Researcher: The target is an ASCH domain-containing protein from Hyphomicrobiales: MAHVRAQIRAWLAMNLTGSAEAGKNVYEQRTLPLSKQDVPALIFSVQGERVTTIDLSSRQQRIVTVRVTAVVKGDNATGSDTLDALGAFVEEKIAATPKLGGFVKYYEYLGSNFAFNSDGERTLCMLSMDFALAVFTRREDPETAI

The starting antibody Fv, with its heavy (HC) and light (LC) chains each numbered sequentially, is: VH: QVQLQESGPGLVKPSETLSLTCTVSGGSVGGGIHQWGWIRQPPGKGLEWIGSIRNLRDTDYNPSLKSRVTISVDTSKNQFSLKMNSMTAADTAVYYCARGSITVPRGGSRKGSFYISYWGQGTLVTVSS VL: QSALTQPPSVSGAPGQRVAISCTGSSANIGADKSVHWYQQLPRTAPKLLIYGSSKRPSGVPDRFSGSQSGTSASLVITGLQPEDEADYFCQSDDRSDIIFVFGTGTKVTVL

In silico complex, binder last:
Amino acid sequence: MAHVRAQIRAWLAMNLTGSAEAGKNVYEQRTLPLSKQDVPALIFSVQGERVTTIDLSSRQQRIVTVRVTAVVKGDNATGSDTLDALGAFVEEKIAATPKLGGFVKYYEYLGSNFAFNSDGERTLCMLSMDFALAVFTRREDPETAI
Amino acid sequence: QVQLQESGPGLVKPSETLSLTCTVSGGSVGGGIHQWGWIRQPPGKGLEWIGSIRNLRDTDYNPSLKSRVTISVDTSKNQFSLKMNSMTAADTAVYYCARGSITVPRGGSRKGSFYISYWGQGTLVTVSS
Amino acid sequence: QSALTQPPSVSGAPGQRVAISCTGSSANIGADKSVHWYQQLPRTAPKLLIYGSSKRPSGVPDRFSGSQSGTSASLVITGLQPEDEADYFCQSDDRSDIIFVFGTGTKVTVL
Repeated sequence: MAHVRAQIRAWLAMNLTGSAEAGKNVYEQRTLPLSKQDVPALIFSVQGERVTTIDLSSRQQRIVTVRVTAVVKGDNATGSDTLDALGAFVEEKIAATPKLGGFVKYYEYLGSNFAFNSDGERTLCMLSMDFALAVFTRREDPETAI
Repeated sequence: QVQLQESGPGLVKPSETLSLTCTVSGGSVGGGIHQWGWIRQPPGKGLEWIGSIRNLRDTDYNPSLKSRVTISVDTSKNQFSLKMNSMTAADTAVYYCARGSITVPRGGSRKGSFYISYWGQGTLVTVSS
Repeated sequence: QSALTQPPSVSGAPGQRVAISCTGSSANIGADKSVHWYQQLPRTAPKLLIYGSSKRPSGVPDRFSGSQSGTSASLVITGLQPEDEADYFCQSDDRSDIIFVFGTGTKVTVL
């Protein structure tokens, strides 16, 4: 059994794979440069977690903040269309998981930001999207979502 | 512990449709972090992935088989199924149902990748007139 | 469709060390994808032996170890035992539409 934060990372990897634009280019936050074959991509990371004990029986609500960043190569015009398509894909996938009775019970979309970065020969266009994911555990068992 | 059991006919006539069902026990097909799929192995040969389903609806198929394969889930029976049209003698194989999982390496030189965490026992399907 | 290449067979005496290579390409192992290994005993289903390139599931002895470098991976069995006689398959996933790419398989014979 793995910690619920590790399960969230697996959940993101499973659910974000298969977009028309990025396909299998789904990564946990990277320290290495992206190659031509790695873009378009979705990059996810767990940003933080706030834990509240919610009753005397030691149940905990964990609000885990995750970031999903879409990365594309290109100019602003073509890059924006692809980023918006990836953004729609991400929003739809995150929304679908609580309806399927998964271990994430509910979520909130916190917002998004656009950014641009040069990788030497061309501009990378990026859209970062932040989500709060709610998972419940018992204090003594952080590896079992309830 | 999760167990997977294939069921369906052992003999199929050429050009007909294979229909197999996998019954899952000790876990739920509706749970969020796994995929449910089918792999086949011709006698004395290697393994070939056929396809899988994620989140009860997202299907991924081997491109060489995609035109004739359908995978579906029945959550009320805790089952998932394989339908493969236009069977030929080349499709004779042991068919396994499987539960897939993903590794997600942290900040790393290794990317997440899919693997098979549990295999069914396999069922031989012979295509013969 | 691409397959990962393995030697058709390797053999060793009880107690010896054997290694099984798994050679891929820049599209799979070389694209920083993990390699997984399955053991298939005669007339049985495969079972997970190594995942995430080097991790052992519960119940797999520590004489089985995996590693990965470049476009290749290796499964090593130390202290070879008669019950290790089986077919061994490596597996990765590919940048193509195929989620699961299996190796060609290696028969391990215990002499």

Modeller: All structures and binding changes here are a computational model's predictions, not measurements.

Researcher: What does HC R57V/LC S96N do?

Modeller: It is predicted to bind about as well as the starting design, which stays the reference. Valine in CDR-H2 removes a positive charge near target K93 but makes no steady contact itself. LC N96 keeps serine's backbone hydrogen bond to target K24.

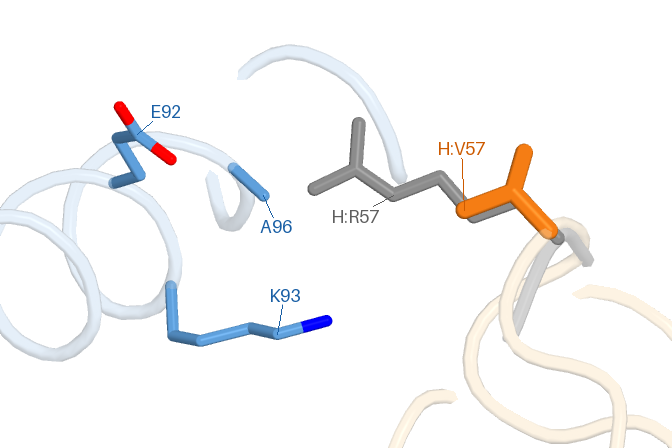
HC R57V near target E92, K93 and A96, with the old side chain gray, the new one orange and target residues blue. In every panel, a dashed line is a polar contact in that particular model; only those that persist from model to model count as bonds in the text.

Researcher: And HC R54Q/LC I99W?

Modeller: That mutant is predicted to bind far worse, and cannot be placed reliably. HC R54 lies against target M14 and hydrogen-bonds to the backbone of M14 and T17, which the shorter glutamine may not reach. Tryptophan could also crowd CDR-L3 near target K24.

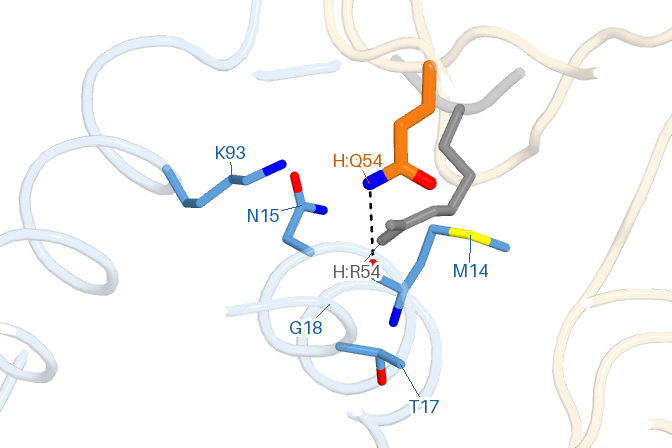
HC R54Q beside target M14, N15 and T17.

Researcher: What about HC V104I/G108P, in CDR-H3?

Modeller: The modelled interface improves, making this the reference. Isoleucine keeps valine's packing against target E28 and F44 and also reaches A13. Proline rests on target L32, which glycine only grazed, and HC R110 now meets target E28. Added nonpolar surface and a stiffer loop could both contribute.

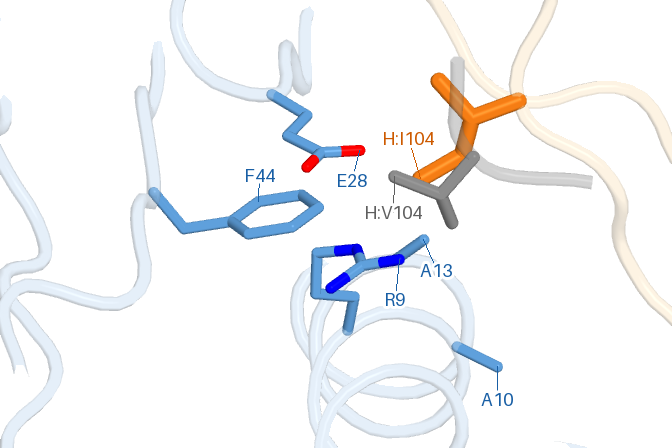
HC V104I among target A10, A13, E28 and F44.

Researcher: How does HC S109G/LC D94L fare on that background?

Modeller: It is predicted to strengthen binding, so both mutations join the reference. Their own contacts hardly change: HC G109 still skims target Y27 and R30, and LC L94 keeps a backbone hydrogen bond to target K24. However, HC P105 gains packing against target V26 and Y27, while some contacts elsewhere are lost. Glycine may let CDR-H3 resettle, though its effect is not isolated.

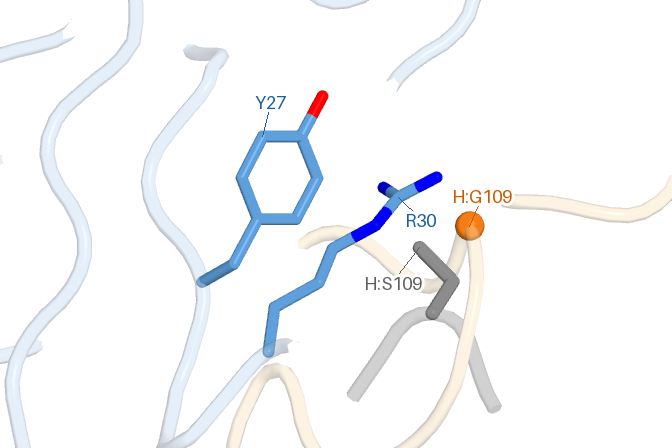
HC S109G near target Y27 and R30.

Researcher: What happens with HC G112V/LC D93E?

Modeller: This pair is expected to hurt. Valine adds packing against target V26, and glutamate lies along target K24 while keeping the salt bridge. But HC P105 loses target V26 and Y27, and HC I104 loses target A10, suggesting that the new contacts displace more useful ones.

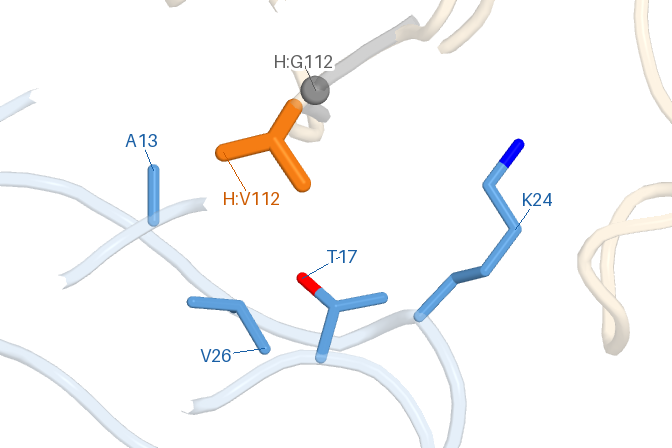
HC G112V beside target K24 and V26.

Researcher: And HC G100I/LC D93E?

Modeller: The modelled interface deteriorates sharply. Glutamate behaves as before, and isoleucine, like glycine, only brushes target M14. HC I104 loses its packing with target E28, and HC P105 its backbone hydrogen bond to that residue. Since the previous mutant shares LC D93E, the larger drop may reflect bulk at the base of CDR-H3.

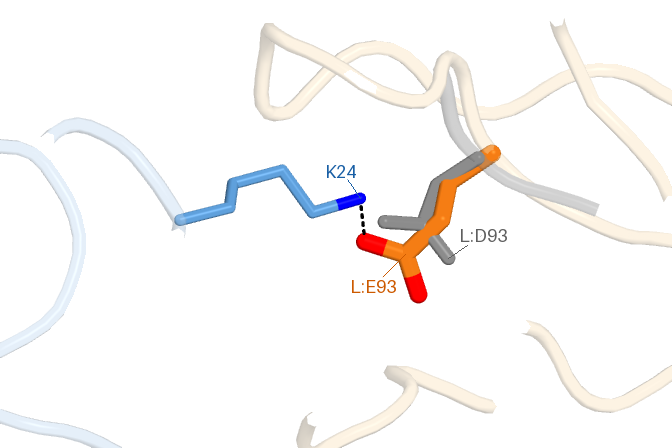
LC D93E next to target K24.

Researcher: What comes of HC H34L/LC D93Q?

Modeller: It is predicted to weaken binding greatly. No dependable pose emerges, so only the old contacts offer clues. Neutral glutamine cannot replace the LC D93 salt bridge to target K24. HC H34 hardly meets target M14, but may support the neighbouring loops.

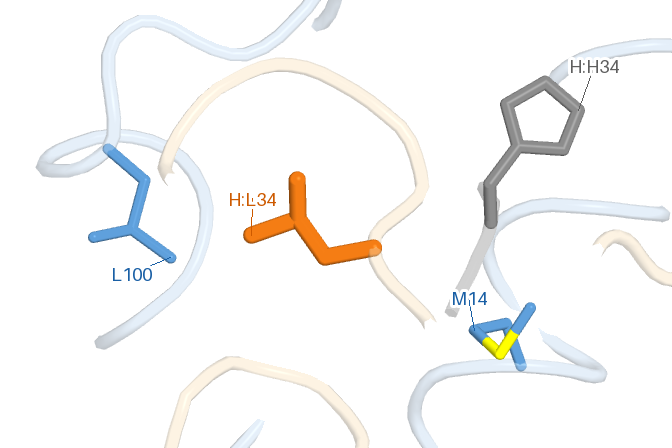
HC H34L near target M14 and L100.

Researcher: How about HC G31L/LC L94D?

Modeller: That mutant is predicted to bind worse. Leucine in CDR-H1 gains packing against target F103, but the restored LC D94 loses the backbone hydrogen bond to target K24, and HC P105 leaves target F44. This fits a benefit from LC L94, although losing the HC glycine could equally be responsible.

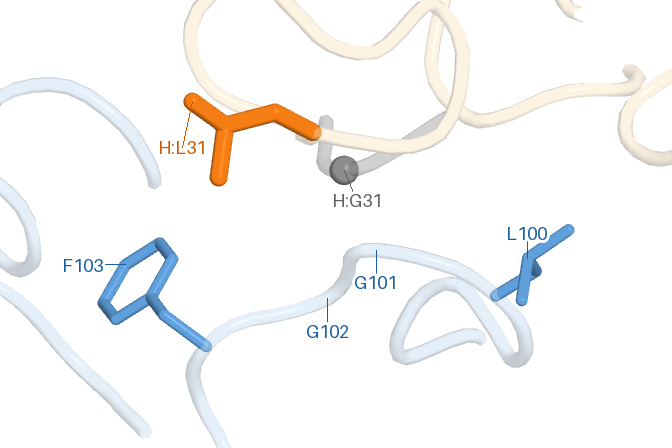
HC G31L beside target L100 and F103.

Researcher: What does HC G109N/LC D97S change?

Modeller: Predicted binding is essentially unchanged, and the reference stays. Two glancing contacts become hydrogen bonds, from asparagine to target R30 and from serine's backbone to target K24. Such bonds may simply replace ones made with water.

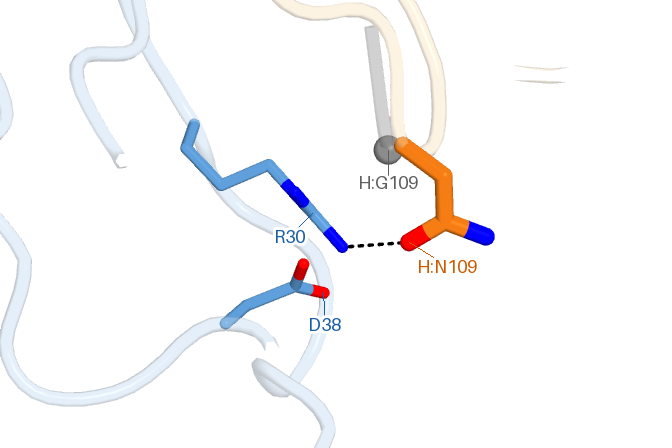
HC G109N near target R30 and D38.

Researcher: And HC G32M/G112D?

Modeller: These mutations are expected to hurt badly. Methionine keeps the backbone hydrogen bond to target N15 and adds packing against W11, T97 and G102. Aspartate finds no lasting partner, and HC P105 loses target V26 and F44. Either glycine may permit a loop shape that larger residues disturb.

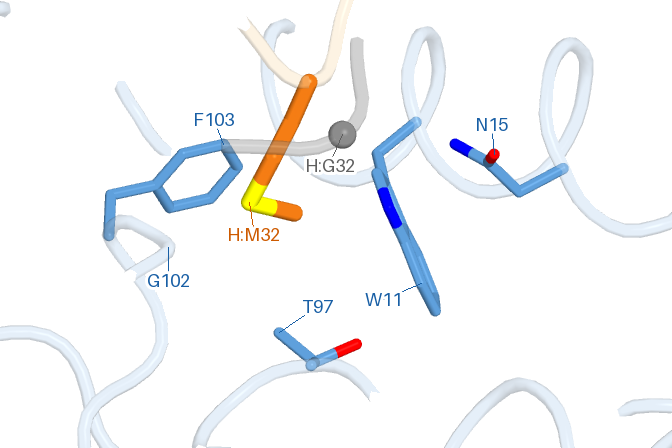
HC G32M among target W11, N15, T97 and G102.

Researcher: What is the prediction for HC D58E/I102F?

Modeller: It is predicted to bind much worse, with no trustworthy placement. In the reference, HC D58 forms a salt bridge with target K93, and HC I102 fits against the target helix at A13 and M14. Glutamate keeps the charge and phenylalanine the hydrophobicity, so length or shape is the likely problem.

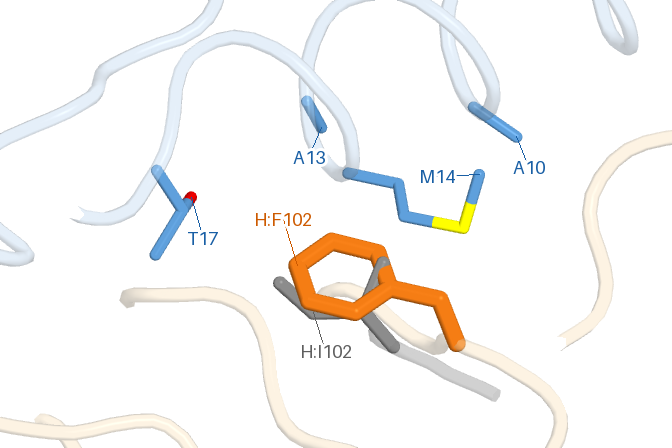
HC I102F beside target A10, A13, M14 and T17.

Researcher: What about HC I102R/I104H?

Modeller: The modelled interface deteriorates severely. Arginine still lies against target A13 and M14 and adds a hydrogen bond to T17. Histidine hydrogen-bonds to target E28 but gives up packing against R9 and A10. The new bonds probably cannot repay the cost of burying polar groups where isoleucines sat.

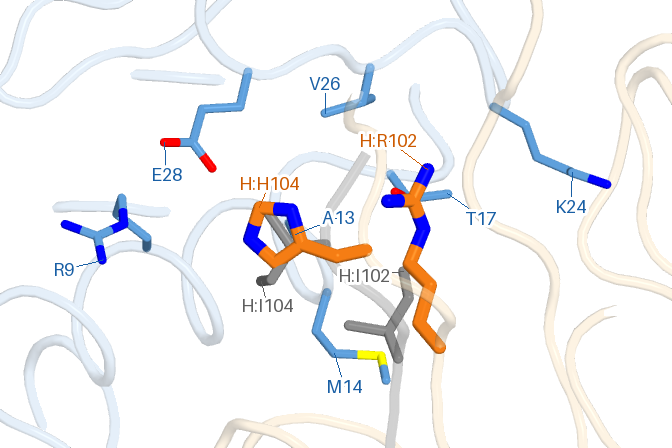
HC I102R/I104H with target R9, A13, M14, T17 and E28.

Researcher: How does HC G32Q/L56P do?

Modeller: It is predicted to weaken binding substantially, which the contacts don't explain. Glutamine keeps the backbone bond to target N15 and adds packing against W11 and T97, while proline retains leucine's contact with target L100. Backbone strain in either loop is possible.

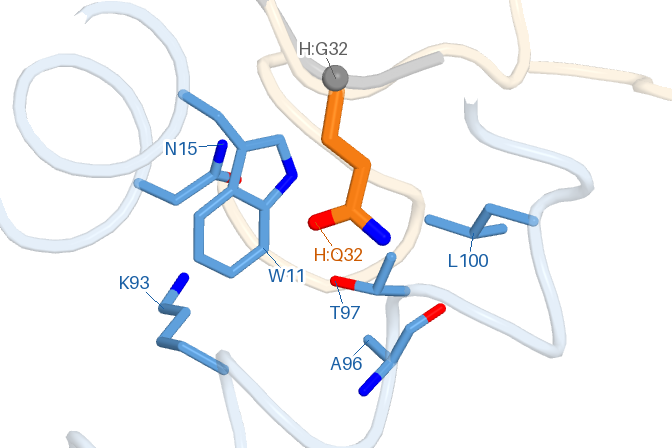
HC G32Q near target W11, N15 and T97.

Researcher: And HC N55T/D58Y, in CDR-H2?

Modeller: This mutant is predicted to bind far worse. Threonine hydrogen-bonds to target N15, but tyrosine forfeits the salt bridge to K93. HC I33 also loses target A10, and HC P105 loses target F44. The missing charge pair is a plausible cause.

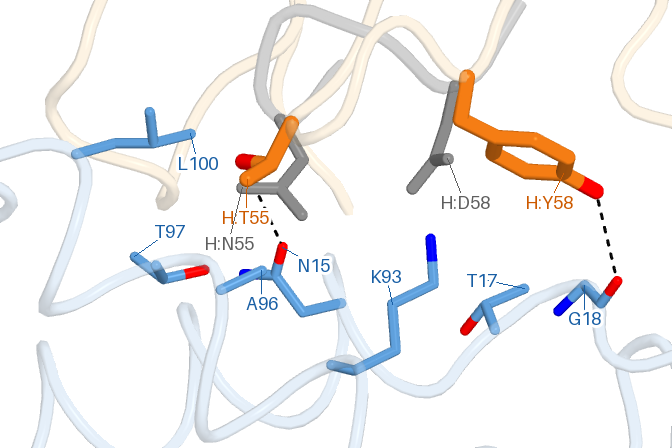
HC N55T/D58Y with target N15, K93 and L100.

Researcher: What follows from HC H34Q/N55S?

Modeller: The pair is expected to hurt greatly. Serine hydrogen-bonds to target N15, glutamine skims M14 as histidine did, and HC P105 slips off target V26. These modest shifts hardly explain the drop, so the original residues may help shape their loops.

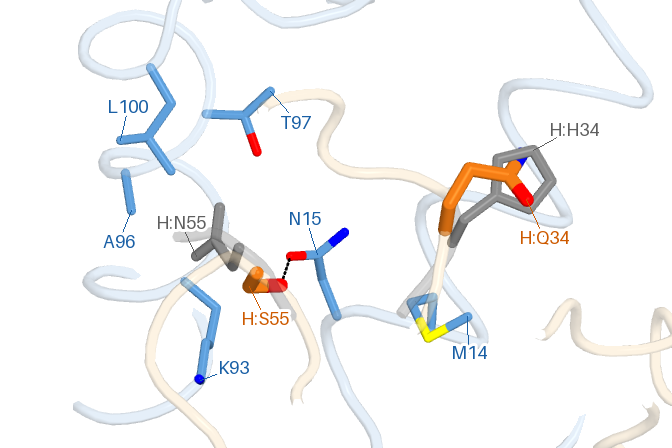
HC H34Q/N55S near target M14, N15 and L100.

Researcher: What about HC D58Y/G112A?

Modeller: The modelled interface deteriorates steeply. Tyrosine leans on target K93 without pairing with its charge. Alanine gains a backbone hydrogen bond with target K24, but HC P105 loses its own to target E28, along with packing against F44. Both the lost salt bridge and a shifted CDR-H3 may matter.

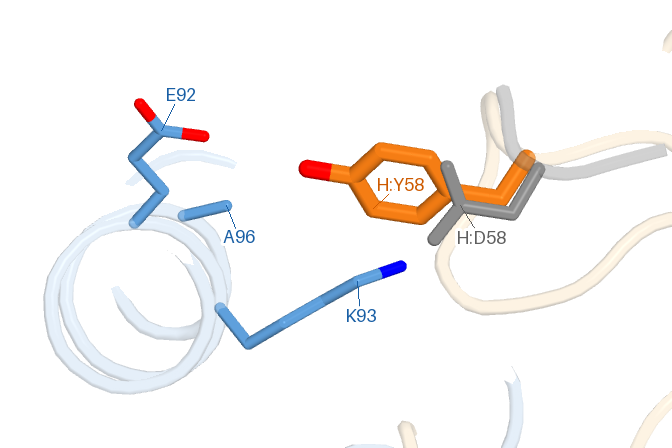
HC D58Y beside target E92, K93 and A96.

Researcher: And HC G31S/LC D97P?

Modeller: It is predicted to weaken binding. Neither new residue holds a target contact, so LC D97's faint touch on target K24 disappears, and HC P105 loses target V26. The effect is probably indirect, through loop shape.

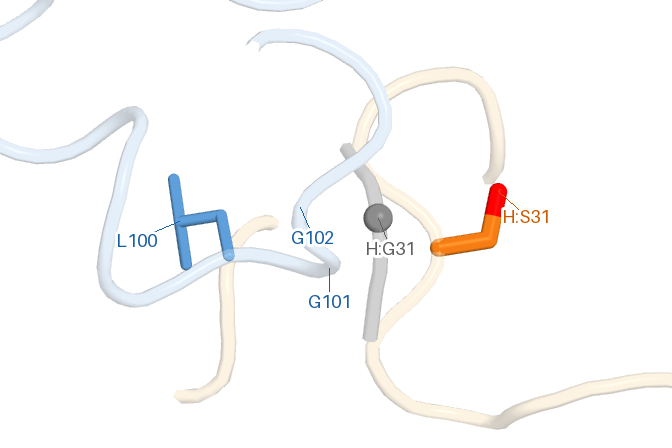
HC G31S near target L100, G101 and G102.

Researcher: Which design comes out best overall?

Modeller: The reference carrying HC V104I/G108P/S109G and LC D94L. It is predicted to bind far better than the start, with moderate confidence in its interface. Its sequence is: VH: QVQLQESGPGLVKPSETLSLTCTVSGGSVGGGIHQWGWIRQPPGKGLEWIGSIRNLRDTDYNPSLKSRVTISVDTSKNQFSLKMNSMTAADTAVYYCARGSITIPRGPGRKGSFYISYWGQGTLVTVSS VL: QSALTQPPSVSGAPGQRVAISCTGSSANIGADKSVHWYQQLPRTAPKLLIYGSSKRPSGVPDRFSGSQSGTSASLVITGLQPEDEADYFCQSDLRSDIIFVFGTGTKVTVL

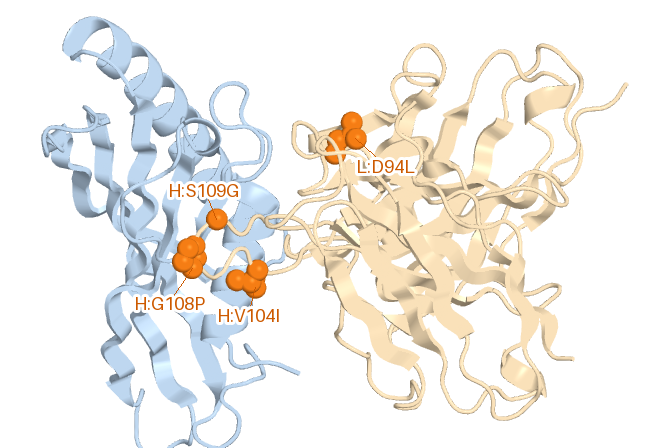
The whole final complex, with the target pale blue, the binder pale orange and side chains that differ from the start as orange spheres.

Researcher: So what does this target want from a binder?

Modeller: The predictions favor aliphatic side chains in CDR-H3: HC I102 against target A13 and M14, and HC I104 against target R9, A10 and E28. HC P105 covers target V26, Y27 and F44 and bonds to the E28 backbone, and many poorer mutants erode those contacts. Further hydrophobic packing comes from HC I33 on target W11 and F103, HC L56 on target L100, and HC F114 on target M14.

Around that core, they favor HC R54 bonding to the target backbone and short acidic side chains facing the lysines: HC D58 at target K93 and LC D93 at target K24.

They disfavor removing or lengthening those acids, placing polar or aromatic residues at HC I102 and I104, enlarging HC G31, G32, G100 or G112, and replacing HC H34 or N55. Because the mutations come in pairs, each of these preferences is an inference. An extra contact or hydrogen bond is not expected to help if it unsettles the packing already there.